Interviewer: The starting design is a nanobody with this sequence: QLQLVESGGGLVQAGGSMRLSCAASRNIADLNIGWHRQAPGKQRELVAKIHRTRASYADSVKGRFTISRDNTKNTVYLQMNSLKVEDTAVYYCAAIDHRRYAVYWGQGTQVTVSS

Its target is the thiamine biosynthesis protein ThiS from Bacillota: MKVQVYPPPFAKLKDLDEDGMLILEAGATLYTVYRRLWIPLALQPLVICNVNYERVKMKTRLRDGDIISFILPLAGG

Predicted starting complex, target first:
Amino acid sequence: MKVQVYPPPFAKLKDLDEDGMLILEAGATLYTVYRRLWIPLALQPLVICNVNYERVKMKTRLRDGDIISFILPLAGG
Amino acid sequence: QLQLVESGGGLVQAGGSMRLSCAASRNIADLNIGWHRQAPGKQRELVAKIHRTRASYADSVKGRFTISRDNTKNTVYLQMNSLKVEDTAVYYCAAIDHRRYAVYWGQGTQVTVSS
């Protein structure tokens, strides 16, 4: 499956294509995206991660075409 | 900040058409904009999205709904055709501003489809 990813500024982007798409295995969760973006555990509290515009839990299973976006609460808006 | 205001909702008979508008308070050309809906007692769901020239749709509305935008008016539209009773919901627009790492929501507009 493919998901659209809008990564945080400290993510590694090598697994994203030029359109920001990420290829995932069936059964992938939001945790899978954090690992693929190489988001360090220490930096995870700095962001809120949304699936389809809404905040979800790390164990949330992803679907083809989902939009993954990262919100920085301290960035002002 | 980004303010989003939906309009165009109301009552329509099944088989009818309706166009919703989402007016933005600033330029939206680079934003990912989505239309969502929430029926009574249901979770809110994404029904259509547009980013730059790409649009996509939920299976339940594909072929019936069309998302478009007019960047000169900072407005996104949802054209809804062949409406069904199950399309009854509050419709919200939302925007992802990836450069500001933020998501913005409108207040919603009610669409009621009667048989």

How does the nanobody sit?

Designer: It gathers around the target's Tyr53, counting sequentially along each chain rather than by an antibody scheme. All the structures and binding outcomes here come from computation, and none is a measurement.

The nanobody's His36, Leu46, Ala94, Ile96, Val103 and Trp105 pack against that tyrosine, while Asn32 and the Gly34 backbone hydrogen-bond to it. Asn32, Ile96 and His98 rest against target Tyr6. In CDR3, Tyr101 lies across target Pro8, Pro9, Ile71 and Leu72, with a backbone-to-backbone hydrogen bond to the leucine. Arg44 and Arg54 form salt bridges with target Glu54 and Asp19, respectively.

Interviewer: What happens when the nanobody has serine in place of Asn32, glutamine in place of His51, serine in place of Ala94 and glutamate in place of Tyr101?

Designer: This variant is predicted to bind worse. It has no reliable pose, so its contacts are unknown. Glutamate plausibly suits Tyr101's nonpolar patch poorly, but any of the replacements could contribute.

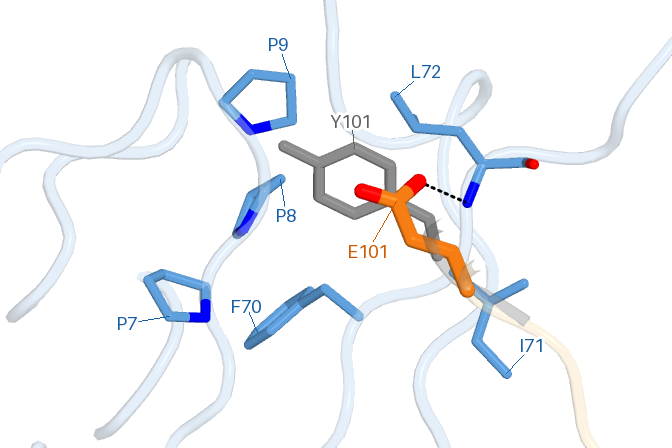
Glutamate (orange) in place of Tyr101 (gray), with target residues in blue, including Pro8, Pro9, Ile71 and Leu72. These views use one predicted model apiece and draw its polar contacts as dashes; only those that persist from model to model count as bonds in the text.

Interviewer: And methionine in place of Tyr101, with phenylalanine in place of Val103?

Designer: Predicted binding is weaker, and the placement is uncertain. Methionine lacks the flat ring that lay against the target's prolines, while phenylalanine may crowd the space beside target Tyr53 and Ile71.

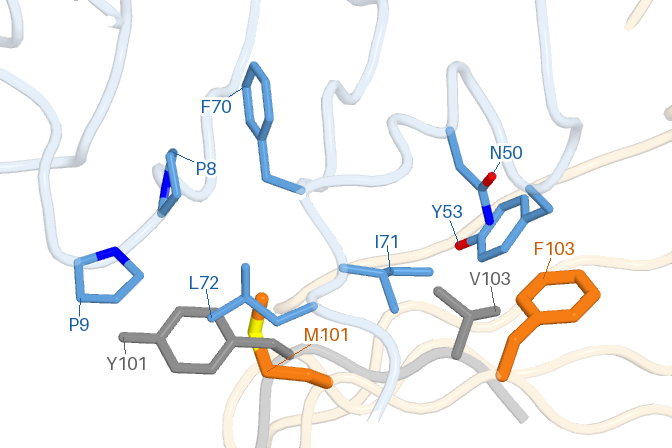
Methionine in place of Tyr101 and phenylalanine in place of Val103, with target Pro8, Pro9, Tyr53 and Ile71.

Interviewer: What about isoleucine in place of both Lys49 and Ala95, phenylalanine in place of His98 and valine in place of Tyr101?

Designer: Predicted affinity decreases sharply. No dependable pose emerges, but isoleucine cannot reproduce Lys49's side-chain hydrogen bond to the backbone of target Gly65, and valine probably covers less of Tyr101's patch.

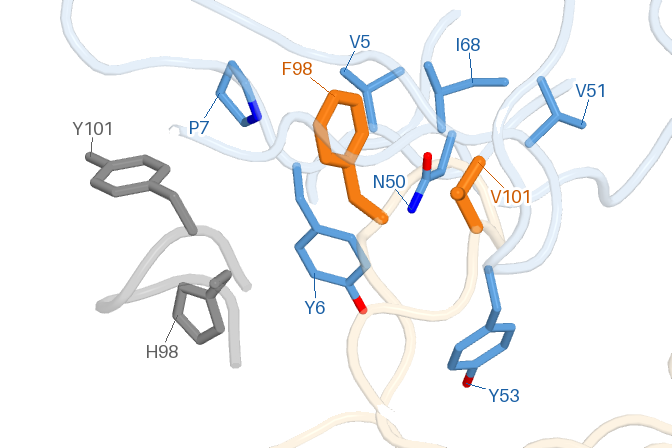
Valine in place of Tyr101 and phenylalanine in place of His98, overlaid on the earlier pose, with target Tyr6, Pro7 and Tyr53.

Interviewer: And valine in place of Ala95, with threonine in place of Val103?

Designer: That is predicted to bind far better, and becomes the running best. Position 95 still only grazes target Tyr53. Where Val103 packed against target Tyr53 and Ile71, the similarly sized but more polar threonine brushes those two and target Asn50 and Ser69.

Elsewhere, the Ile33 backbone gains a hydrogen bond to target Tyr53 and His51 gains one to target Tyr6, while Leu46 stops packing against target Tyr53. The pair may subtly reseat the nanobody, though neither replacement can take the credit alone.

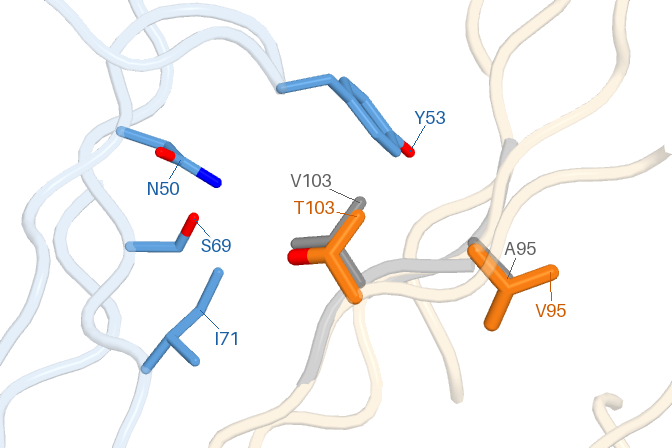
Threonine in place of Val103 and valine in place of Ala95, with target Asn50, Tyr53, Ser69 and Ile71.

Interviewer: From there, what about histidine in place of Asn32, valine in place of Ile33, leucine in place of His51 and tyrosine in place of His98?

Designer: Predicted affinity increases, so all four carry forward. His32 keeps the hydrogen bonds to target Tyr53 and extends its packing from target Tyr6 to Tyr53 and Ile67. Val33 retains the backbone bond, and Tyr98 rests on target Tyr6 as histidine did. Positions 32 and 51 give up their hydrogen bonds to target Tyr6, and Trp105 its packing against target Glu54. Broader ring packing may outweigh those losses.

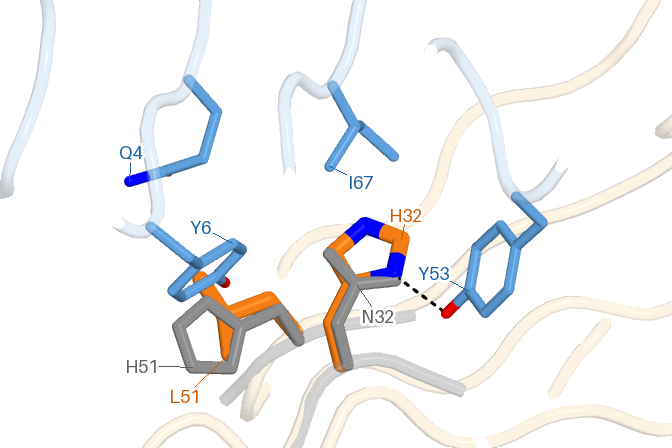
Histidine in place of Asn32 and leucine in place of His51, with target Gln4, Tyr6, Tyr53 and Ile67.

Interviewer: How about leucine in place of Ile96 and proline in place of Ala102?

Designer: The pair is predicted to be very damaging, leaving no clear pose. Ile96 fits against target Tyr6, Tyr53 and Ser69, where leucine's different branching may fit poorly. Ala102 only skims target Ile71, but proline could distort CDR3 right beside Tyr101.

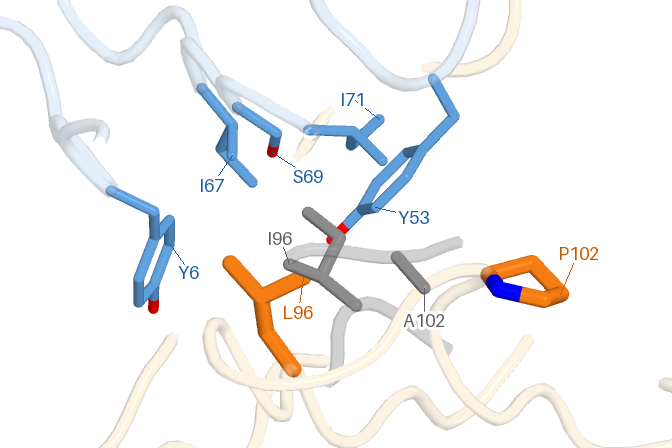
Leucine in place of Ile96 and proline in place of Ala102, with target Tyr6, Tyr53, Ser69 and Ile71.

Interviewer: And valine in place of Gly34, threonine in place of Leu51, lysine in place of Arg54 and isoleucine in place of Thr103?

Designer: Predicted binding is much weaker, with the pose unresolved. In the running best, Leu51 and Arg54 hardly reach the target, whereas Gly34 bonds to target Tyr53 and Thr103 now packs against it. Crowding around that tyrosine is a reasonable guess.

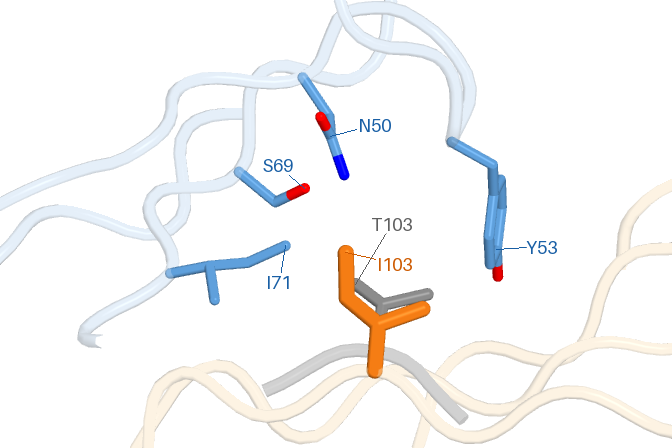
Isoleucine in place of Thr103, overlaid on the earlier pose, with target Asn50, Tyr53, Ser69 and Ile71.

Interviewer: What about tryptophan in place of Leu51 and threonine in place of Tyr98?

Designer: This variant is predicted to bind far worse. Tryptophan packs against target Gln4 and Asp19, Arg52 gains a salt bridge to that aspartate, and Thr98 still meets target Tyr6. But His32, while gaining a hydrogen bond to target Tyr6, loses its packing and a hydrogen bond with target Tyr53. Extra peripheral contacts apparently cannot make up for a looser centre.

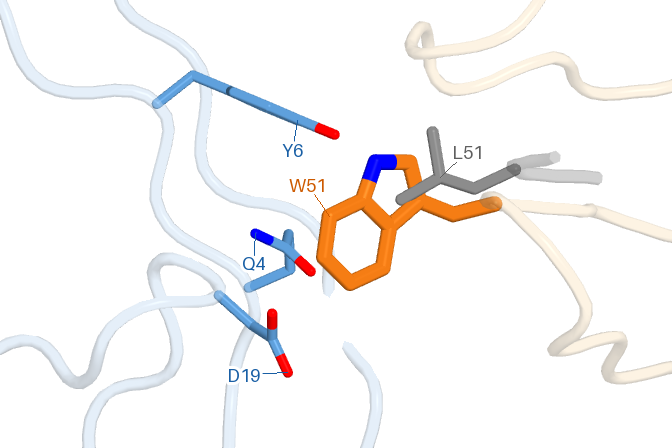
Tryptophan in place of Leu51, with target Gln4, Tyr6 and Asp19.

Interviewer: And aspartate in place of Gly34, arginine in place of Lys49, threonine in place of Ile96 and phenylalanine in place of Tyr98?

Designer: Predicted affinity decreases greatly. Without a trustworthy pose, I can only infer that aspartate forces a charge against target Tyr53, or that threonine weakens Ile96's nonpolar packing against target Tyr6 and Tyr53.

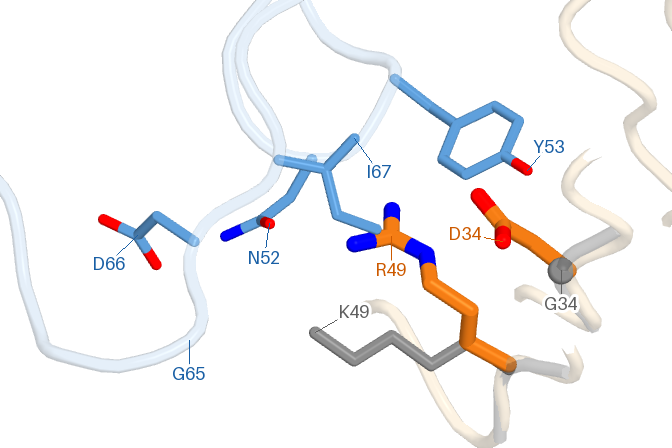
Arginine in place of Lys49 and aspartate in place of Gly34, overlaid on the earlier pose, with target Tyr53, Gly65 and Ile67.

Interviewer: What of tyrosine in place of His32, leucine in place of Gly34, methionine in place of Leu51 and phenylalanine in place of Tyr101?

Designer: Together they are predicted to be strongly damaging, and the new contacts are unclear. Both CDR1 replacements add bulk by target Tyr53, which may be too much. Phenylalanine removes only Tyr101's hydroxyl, but this variant cannot show whether that matters.

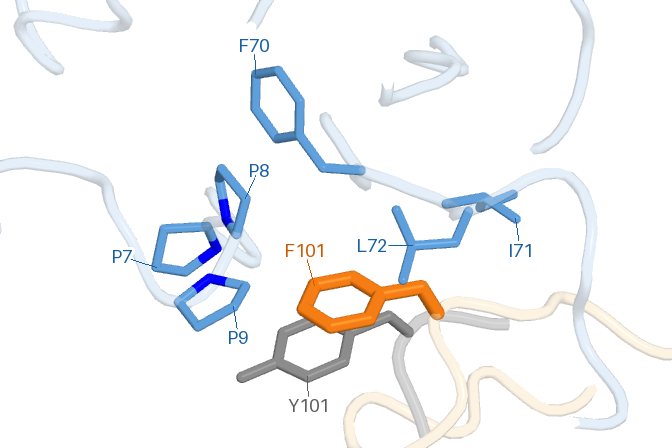
Phenylalanine in place of Tyr101, with target Pro8, Pro9, Ile71 and Leu72.

Interviewer: And valine in place of Ile96, arginine in place of Tyr98 and leucine in place of both Tyr101 and Tyr104?

Designer: Predicted binding is far weaker, with no settled pose. Tyr104 only brushes target Gly77, so the likelier costs are a shorter side chain at 96 and the loss of rings against target Tyr6, Pro8 and Pro9.

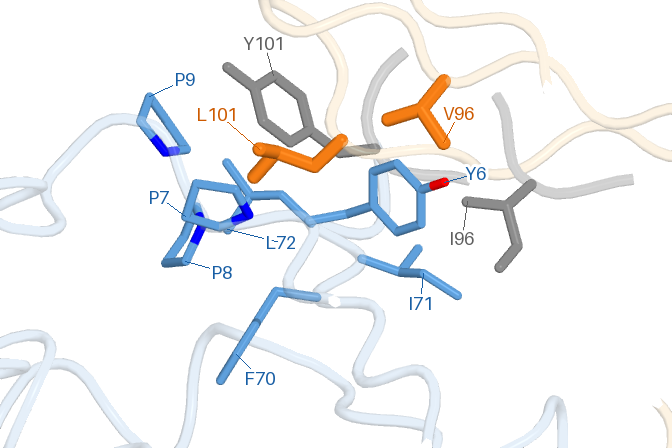
Leucine in place of Tyr101 and valine in place of Ile96, with target Tyr6, Pro8, Pro9 and Leu72.

Interviewer: How about arginine in place of Ala94 and lysine in place of Arg100?

Designer: That is predicted to bind much worse, and cannot be placed reliably. Arg100 has no consistent target contact, while Ala94 sits against target Tyr53. Suspicion therefore falls on the long, charged side chain at 94, though its effect isn't isolated.

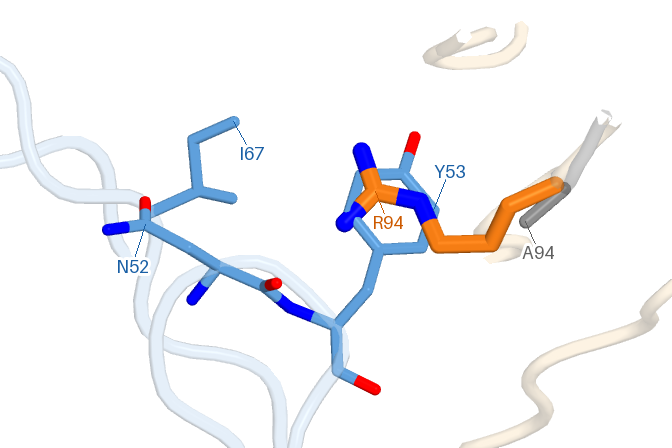
Arginine in place of Ala94, overlaid on the earlier pose, with target Asn52, Tyr53 and Ile67.

Interviewer: And asparagine in place of Tyr101, alone?

Designer: Predicted affinity decreases steeply, and no convincing pose remains. Here a single position is responsible. Asparagine could in principle keep the backbone bond to target Leu72, which suggests that tyrosine's broad packing on the nonpolar patch is what matters.

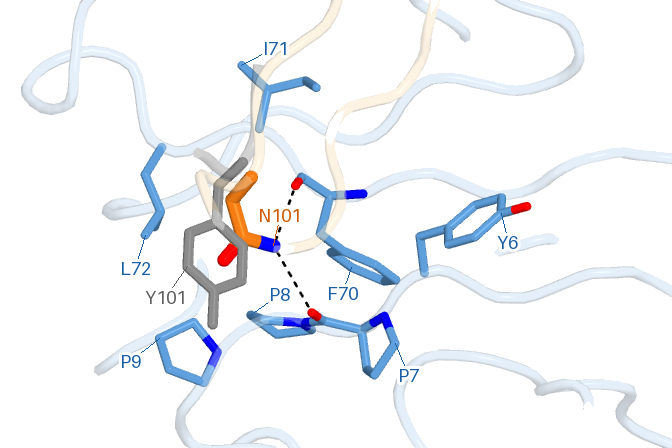
Asparagine in place of Tyr101, with target Pro8, Pro9, Ile71 and Leu72.

Interviewer: What about glycine in place of Ala94?

Designer: It is predicted to be tolerated, with essentially no change, so the running best keeps alanine. Glycine trades packing against target Tyr53 for a backbone hydrogen bond to it, while Val33 loses its own. Alanine's methyl group seems dispensable.

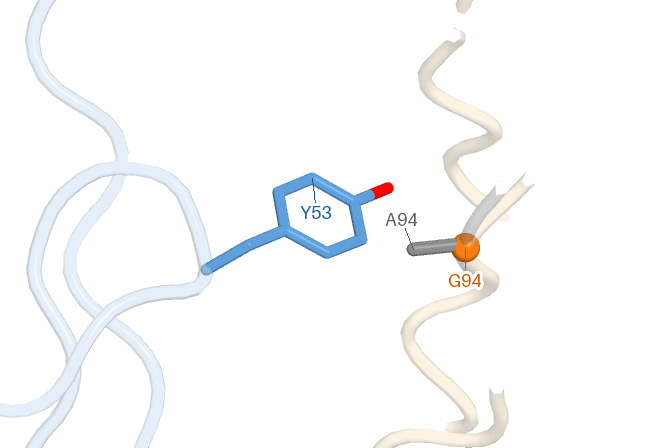
Glycine in place of Ala94, with target Tyr53.

Interviewer: And asparagine in place of Leu51?

Designer: Predicted binding is stronger, making this the running best. Both side chains merely graze target Gln4 and Tyr6, and Val33 loses its backbone bond to target Tyr53, so the contacts don't explain the gain.

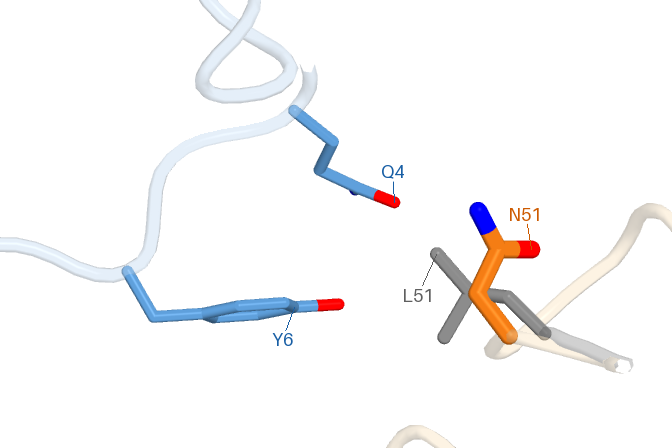
Asparagine in place of Leu51, with target Gln4 and Tyr6.

Interviewer: What about tryptophan in place of both Val33 and Ala94, and isoleucine in place of both Tyr101 and Thr103?

Designer: The combination is predicted to be severely damaging. Its pose is uncertain, but it enlarges three residues near target Tyr53, probably crowding it, and removes the ring from Tyr101's patch.

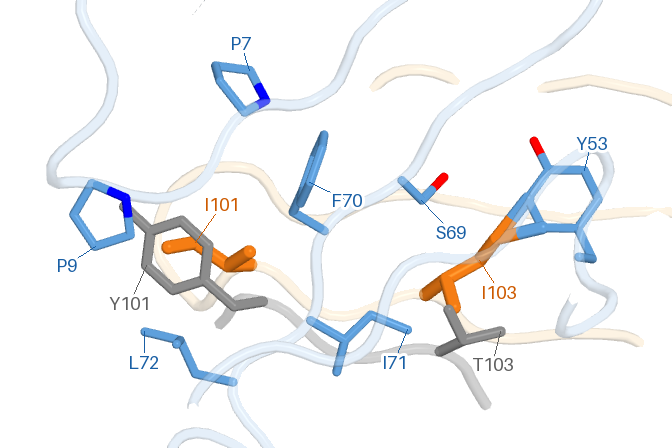
Isoleucine in place of both Tyr101 and Thr103, with target Pro9, Tyr53, Ile71 and Leu72.

Interviewer: Which design comes out best overall?

Designer: The one carrying His32, Val33, Asn51, Val95, Tyr98 and Thr103. It is predicted to bind far better than the start, with a confidently modelled interface.

Its sequence is: QLQLVESGGGLVQAGGSMRLSCAASRNIADLHVGWHRQAPGKQRELVAKINRTRASYADSVKGRFTISRDNTKNTVYLQMNSLKVEDTAVYYCAVIDYRRYATYWGQGTQVTVSS

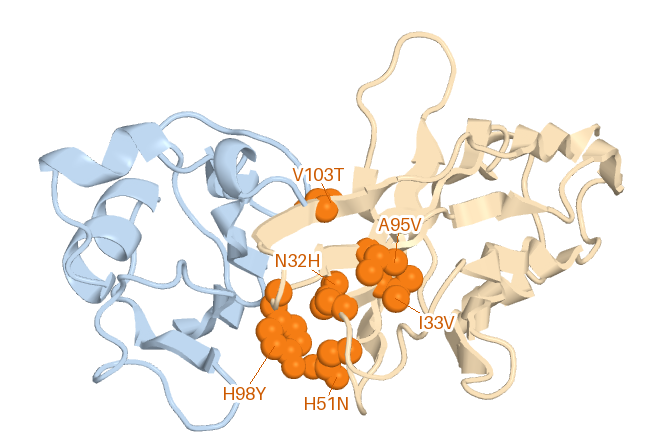
The whole final complex, with the target pale blue, the nanobody pale orange and side chains that differ from the start as orange spheres.

Interviewer: So what does this target want from a binder?

Designer: The predictions favor a close, uncrowded fit around target Tyr53: glycine at nanobody position 34, alanine or glycine at 94, and packing from His32, His36, Ile96, Thr103 and Trp105. They favor tyrosine at 101 against the target's proline patch, rings at 32 and 98 beside target Tyr6, and asparagine over leucine at 51. The best design also keeps Arg44's salt bridge to target Glu54 and Lys49's hydrogen bond to target Gly65.

Only positions 51, 94 and 101 are varied alone, so the other preferences are less certain, and Val95 and Thr103 earn their place as a pair. The predictions argue against replacing Tyr101, putting bulk or charge at 34 or 94, reshaping Ile96, or gaining contacts at the edge at the expense of those with target Tyr53.